# A helical minibinder against a bacterial DUF2147 protein

The target was a bacterial protein containing a DUF2147 domain, and the binder was a 73-residue design with two helices joined by a loop.

Target sequence: MYFLTIIYNMFFNSIKFLIVFTFIFVTNTSKSEEIPNLKGTWIGKNNTLSNQRGFRTWEKKVEILEQKDRRFKGTFSYTDGTKDFFGIIHPDNVTFTWVAANSRGYNIGKILEKNRISACYVESGIDATAGCADLTRK

Starting binder: SRAIRRARSIADDIEDYFDNGHEDGEPGYGRDLLAIARRQRREIAAADPDDPDLPAALAILDEAIARMERALA

Co-folded model of the target and the binder:
Amino acid sequence: MYFLTIIYNMFFNSIKFLIVFTFIFVTNTSKSEEIPNLKGTWIGKNNTLSNQRGFRTWEKKVEILEQKDRRFKGTFSYTDGTKDFFGIIHPDNVTFTWVAANSRGYNIGKILEKNRISACYVESGIDATAGCADLTRK
Amino acid sequence: SRAIRRARSIADDIEDYFDNGHEDGEPGYGRDLLAIARRQRREIAAADPDDPDLPAALAILDEAIARMERALA
């Protein structure tokens, strides 16, 4: 009788500690305010569909060269040079948007992991285009 | 005119490519843009062959196409 009461109380106390520990852990993880750092070289496959060119897959390379708080800038290359783009990490610290100068299109993206992002491009016009890149930081 | 506006729009896209490259950085877009311009030339000519503005519209396009052809040679 006395031995069973001791075991029963130990079991209930262990459950109470587990519940309190779980609650504390969950609340602490929900209060992150760190802005992700996106600087680096990002490479991966871009899958696109466009009105004039159809279905395409190509390797995309972007360089994020500078970041201040949520604001970042970078480049991607074309045949004889580079094109600048300017981006913003959204307040959720998960999504971002970037635009290139004089572009009819933009990218909206998501930080999937520390070194993995998706970036989806949309553009209107005669060669209207939609596509998503899955990029890894090198 | 419609033909001139279409021709100018494509010529402006070629000029923008030389200034800024592809809007999302796709390699080799110049060859694709040349193919698009050639297709649009055929469509503009076929849409209204008797348009009095057609010679001027095609001249705009042909200048831009020739520039792209030289760059890709």

The site spanned several target strands and the loops around residues 51–52, 79, 102–104 and 124–127. Nothing was measured: all structures and outcomes here were computed predictions. Each variant was compared with its parent, the best design up to that point. The starting binder could not be placed on the target with confidence.

## Helix 2 and the loop before it

The predicted effect of Y29W was that binding got neither stronger nor weaker. With tyrosine or the larger tryptophan at this helix 2 position, the binder's placement was uncertain, and the parent stayed.

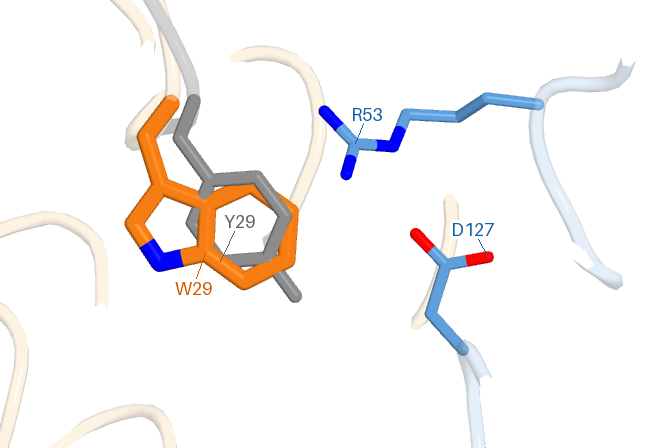
Y29W near target Arg53 and Asp127, with the old side chain gray, the new one orange and target residues blue. Dashes in these pictures mark polar contacts in a single prediction; the description keeps to bonds found in a majority of the models.

G25N, in the binder's loop, was predicted to disfavor binding. Glycine allows backbone turns that other residues find harder, but without a reliable complex that explanation remained a guess.

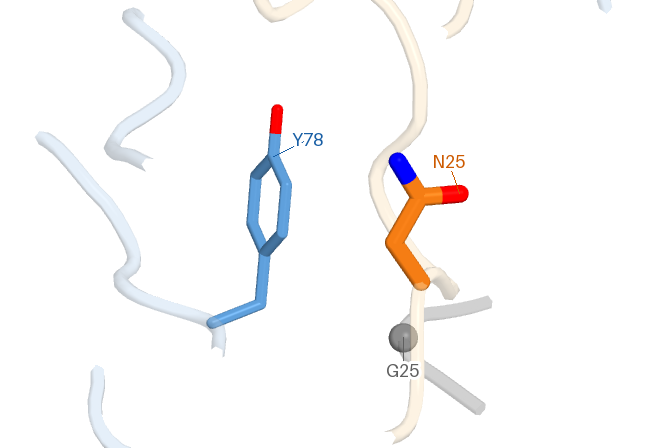
G25N near target Tyr78, with the old binder laid onto the new pose.

The E23N/E26L variant came next; its predicted verdict was detrimental. It removed two negative charges from the loop. Neither it nor the parent docked convincingly, so contacts could not explain the difference.

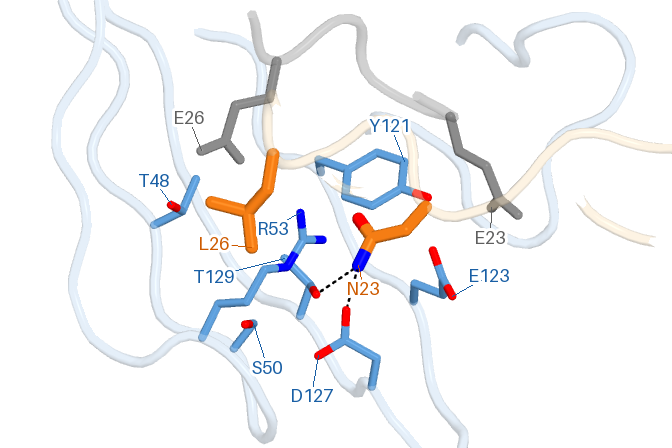
E23N/E26L with target residues including Arg53, Tyr121, Glu123 and Asp127.

## The faces of the two helices

Turning to R6E/D16Y, the pair was predicted to help binding and became the parent. A defined complex appeared, in which the new Tyr16 on helix 1 lay along target Asn102, Ser103 and Arg104 and hydrogen-bonded to that loop's backbone. Glu6 made no lasting contact. A ring with a hydroxyl suits such a polar surface, making Tyr16 the likelier contributor, though the mutations were not separated.

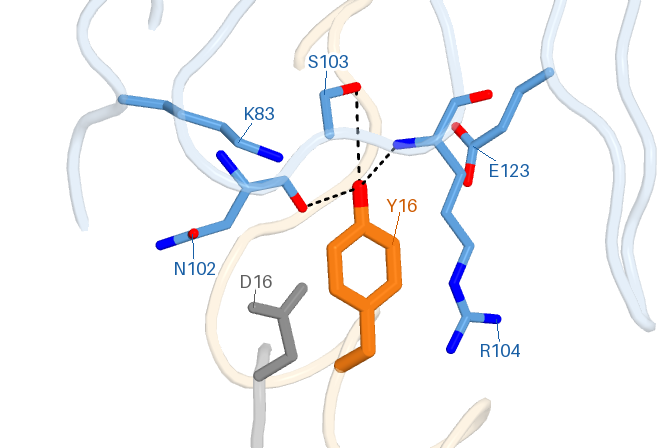
D16Y beside target Asn102, Ser103, Arg104 and Glu123.

The takeaway for I36H/R39Y was that predicted binding deteriorated. In the parent's helix 2, Ile36 had rested against target Gln52 and Asp127, and Arg39 had hydrogen-bonded to Gln52. With both replaced by rings, the placement became uncertain; either might have fitted poorly.

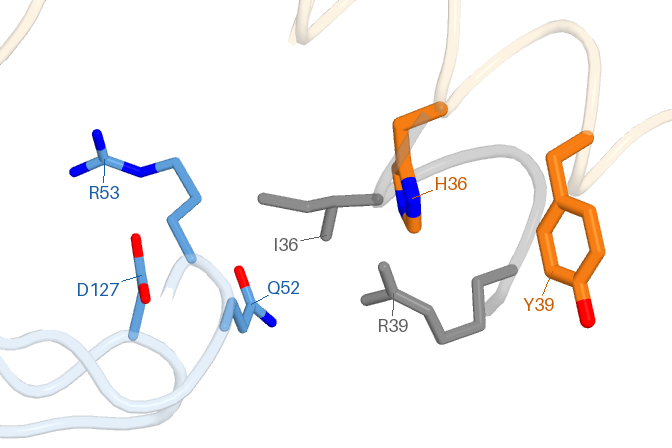
I36H/R39Y with target Gln52, Arg53 and Asp127.

## The loop and its flanking helices

The predicted effect of E26D/I36L was weaker binding. The binder's Glu26 had formed salt bridges with target Arg53 and Arg56 while lying against Trp58. Aspartate kept the charge with less reach, and leucine moved the branch point of the side chain facing target Gln52 and Asp127. Both mutations were conservative, yet the complex was no longer well defined.

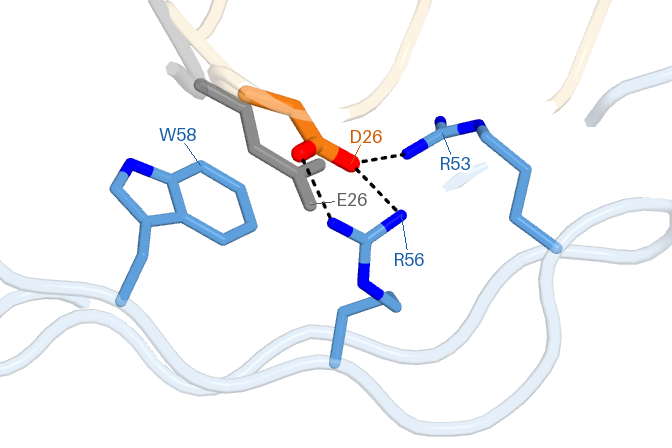
E26D with target Arg53, Arg56 and Trp58.

E23G/Q40Y was predicted to favor binding and was carried forward. Binder Glu23 had been extensively engaged, contacting target Phe76, Val99, Ala100 and Tyr121, whereas Gly23 only grazed Trp58 and Tyr121. On helix 2, Gln40 had touched target Ile126, and Tyr40 instead hydrogen-bonded to Gln52. Binder Tyr16 also shifted from Asn102 toward Glu123. Removing an acid from largely nonpolar surroundings may have helped, as may the new hydrogen bond.

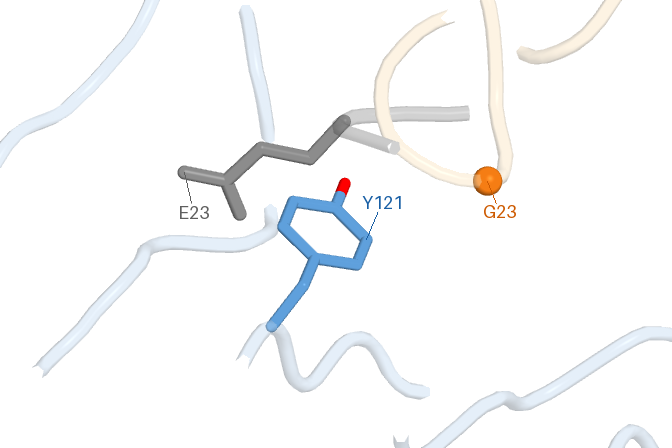
E23G near target Tyr121, with the old binder laid onto the new pose.

For the G21A/E26D variant, the predicted verdict was strongly detrimental. Binder residue 21 made only glancing contact before and after. Asp26 kept both salt bridges but lost the hydrogen bond to target Trp58 and the close fit against Arg56, while helix 1 lost contacts with Gly125 and Ile126. A shorter acid or a less flexible loop could have shifted the binder.

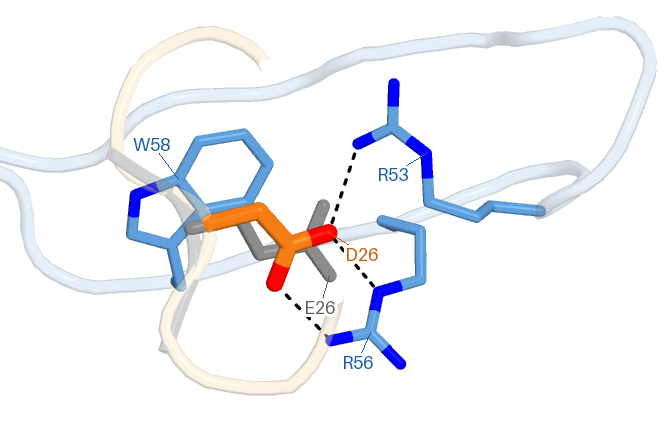
E26D among target Arg53, Arg56 and Trp58.

Next was D12S/R39E, which was predicted to hurt binding. Binder Asp12 had only brushed target Arg104, and Arg39 had hydrogen-bonded to Gln52; neither replacement held a contact. Helix 1 gained interactions with target Asn102 and Glu123 but lost some with Ser103 and Ile126. Losing arginine's long hydrogen-bond donor was one plausible cost.

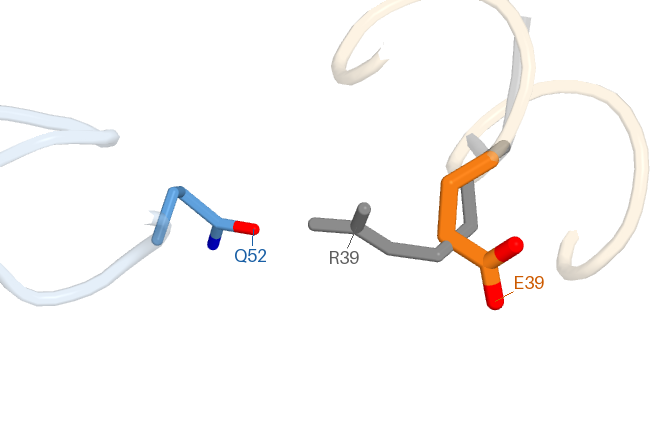
R39E near target Gln52.

The takeaway for Y16D/P27Y was that predicted binding deteriorated sharply. Binder Tyr16 had contacted target Ser103, Arg104 and Glu123, and Pro27 had sat against Trp58. Restoring Asp16 and replacing the compact proline with a bulky ring left the placement uncertain. This fitted a role for Tyr16 without isolating it.

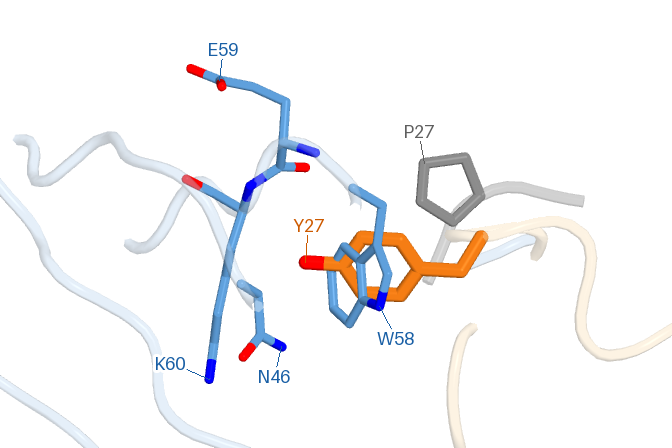
P27Y near target Asn46, Trp58, Glu59 and Lys60, with the variant laid onto the parent's pose.

## The end of helix 1 and the acidic loop

The predicted effect of F18I was stronger binding, and this variant became the parent. Phe18 had leaned on target Asp80, whereas Ile18 had no persistent partner. Binder Ser9 and Ile10 now reached target Ile126 in place of Ile14, and the backbone of Asn20 hydrogen-bonded to Lys83, although Tyr16 lost hydrogen bonds to Ser103 and Glu123. The benefit seemed indirect, perhaps because a smaller side chain let helix 1 settle differently.

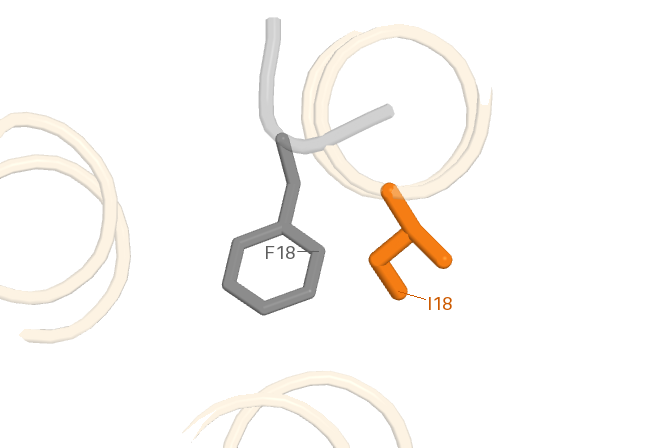
F18I, with the old binder laid onto the new pose and no target residue close enough to draw.

D24H/E26D, both in the binder's loop, was predicted to disfavor binding strongly. Asp24 had formed a salt bridge with target Lys60, hydrogen-bonded to Asn107 and touched Tyr121. With that charge removed and the acid facing Arg53 and Arg56 shortened, no reliable complex formed. Two anchors had probably been disturbed at once.

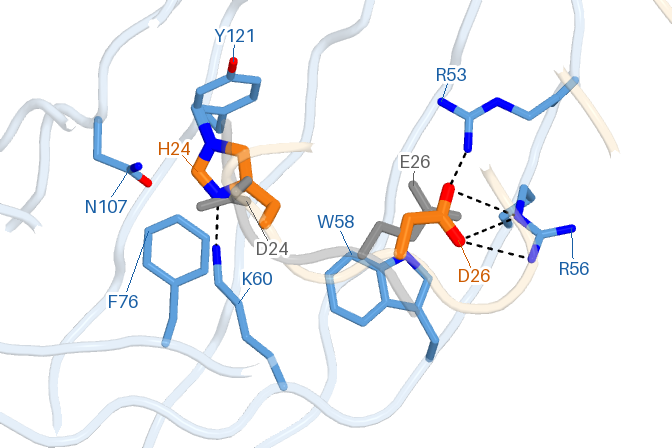
D24H/E26D with target residues including Arg53, Arg56, Trp58, Lys60 and Asn107.

For E26Q alone, the predicted verdict was strongly detrimental. Glutamine, nearly the same size as glutamate, still lay against target Trp58, but the salt bridges to Arg53 and Arg56 gave way to a hydrogen bond with Arg53. This was the clearest evidence that the arginine pair called for a negative charge.

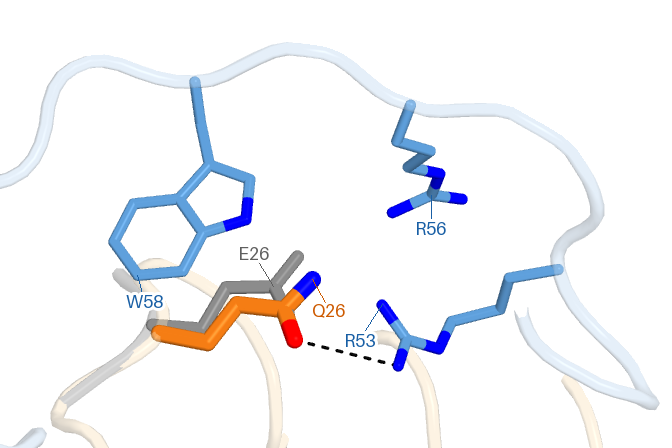
E26Q with target Arg53, Arg56 and Trp58.

## The helices and the target's Ile126 loop

As for Y17R, it was predicted to help binding and was kept as the parent. Tyr17 on helix 1 had only skimmed target Thr79. Arg17 formed a salt bridge with Glu123, hydrogen-bonded to the Ser124 backbone and lay against Ile126. Arginine appeared well suited here, with a charged tip for the acid and a long aliphatic stem for the isoleucine. Binder Glu26, Arg39 and Tyr40 also gained hydrogen bonds.

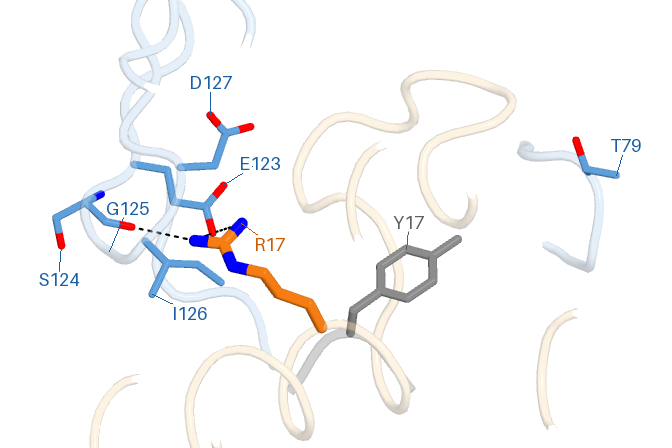
Y17R with target residues including Thr79, Glu123, Ser124 and Ile126.

The takeaway for D19E was that predicted binding deteriorated. Neither acid at this helix 1 position held a target contact, yet binder Arg17 lost its interactions with Ser124 and Ile126. The contacts did not reveal how the effect was transmitted.

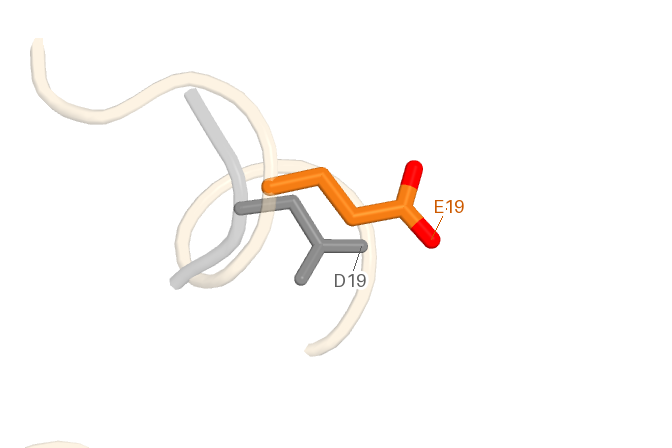
D19E, with no target residue close enough to draw.

The predicted effect of P27I/Y40F was much weaker binding. Ile27 gave up proline's contact with target Trp58 and only brushed Ser77. Tyr40 had touched target Gln52 and Ile126 and hydrogen-bonded to both, whereas Phe40, lacking the hydroxyl, kept no stable contact. Binder Asp13 and Arg17 also lost interactions with the Ile126 loop. The hydroxyl probably mattered, but proline's share could not be separated.

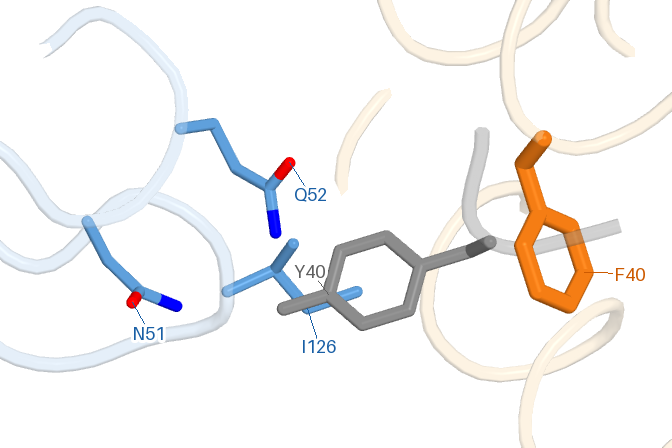
Y40F near target Asn51, Gln52 and Ile126.

## The periphery and the loop

R8E/A47E was predicted to disfavor binding. These positions, one on each helix, had no regular target partner before or after. Binder Asp12 gained a salt bridge with target Arg104, but Arg17 left Ile126 and Glu26 lost its hydrogen bond to Trp58. Why distant charges had this effect was unclear.

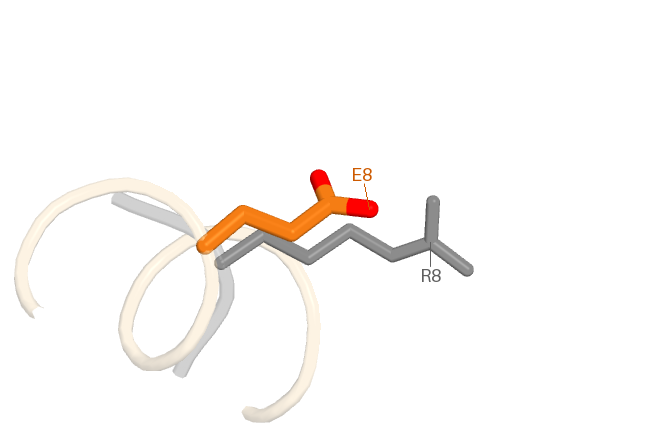
R8E, with no target residue close enough to draw.

For the D24I/Y29Q variant, the predicted verdict was strongly detrimental. Binder Asp24 had paired with target Lys60 and hydrogen-bonded to Asn46 and Asn107, none of which an isoleucine side chain can do. Tyr29 had lain against target Arg53 and hydrogen-bonded to Asp127. The placement became uncertain, and either loss could have been responsible.

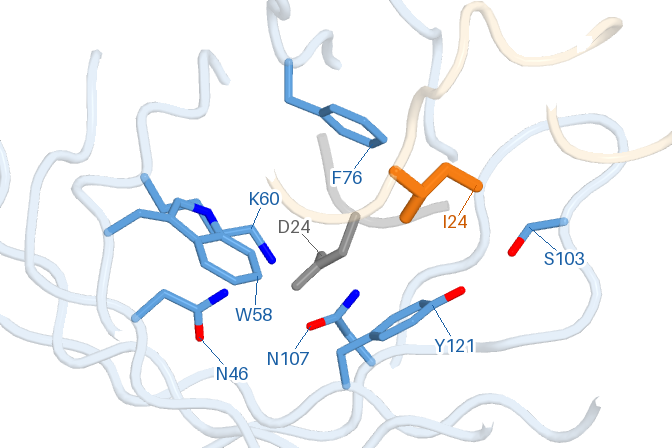
D24I with target residues including Asn46, Trp58, Lys60, Asn107 and Tyr121.

Then came H22D/A47E, which was predicted to hurt binding. His22 in the binder's loop had made only light contacts, whereas Asp22 sat near the like-charged target Glu123. Glu47 again had no partner. Binder Glu26, Tyr29 and Asp32 lost polar interactions with Trp58, Asp127 and Arg56, respectively. Repulsion was plausible, although A47E had also appeared in another unfavorable variant.

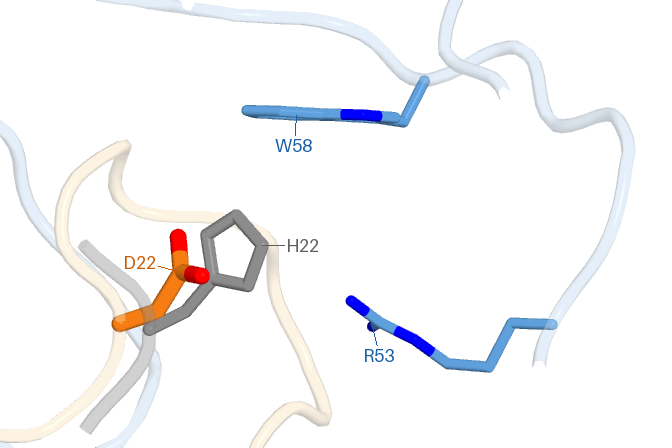
H22D with target Arg53 and Trp58.

## The whole interface

The best design carried R6E/D16Y/Y17R/F18I/E23G/Q40Y. Its predicted binding was far better than that of the start, and its interface was modelled with confidence.

Final binder: SRAIREARSIADDIEYRIDNGHGDGEPGYGRDLLAIARRYRREIAAADPDDPDLPAALAILDEAIARMERALA

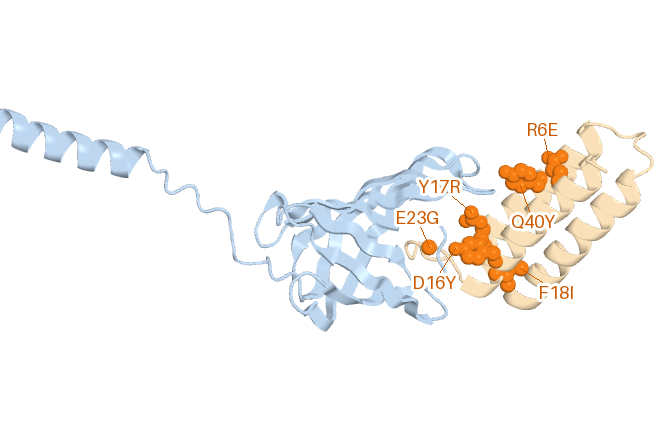
The final complex, with the target pale blue, the binder pale orange and side chains differing from the start shown as orange spheres.

The predictions favored a binder loop with two well-placed acids: Glu26 for target Arg53 and Arg56, and Asp24 for Lys60, Asn46 and Asn107. Both lay against target Trp58, as did the compact Pro27. On helix 1, they favored Arg17 for target Glu123 and Ile126, Tyr16 along the Asn102–Arg104 loop, and isoleucine over phenylalanine at position 18. Binder Ile10 and Asp13 also met Ile126, with Asp13 pairing with Arg104.

On helix 2, the preferred design offered target Gln52 hydrogen bonds from Arg39 and Tyr40, with Ile36 fitted alongside and Tyr40 also reaching Ile126. Binder Tyr29 linked target Arg53 and Asp127, and Asp32 gave the arginine pair another acid.

The predictions argued most clearly against neutralizing Glu26. On the evidence of paired mutations, they also discouraged shortening it, replacing Asp24 or Pro27, removing the Tyr40 hydroxyl, or placing an acid near target Glu123. Even mutations without direct target contacts, including the conservative D19E, could carry a predicted cost.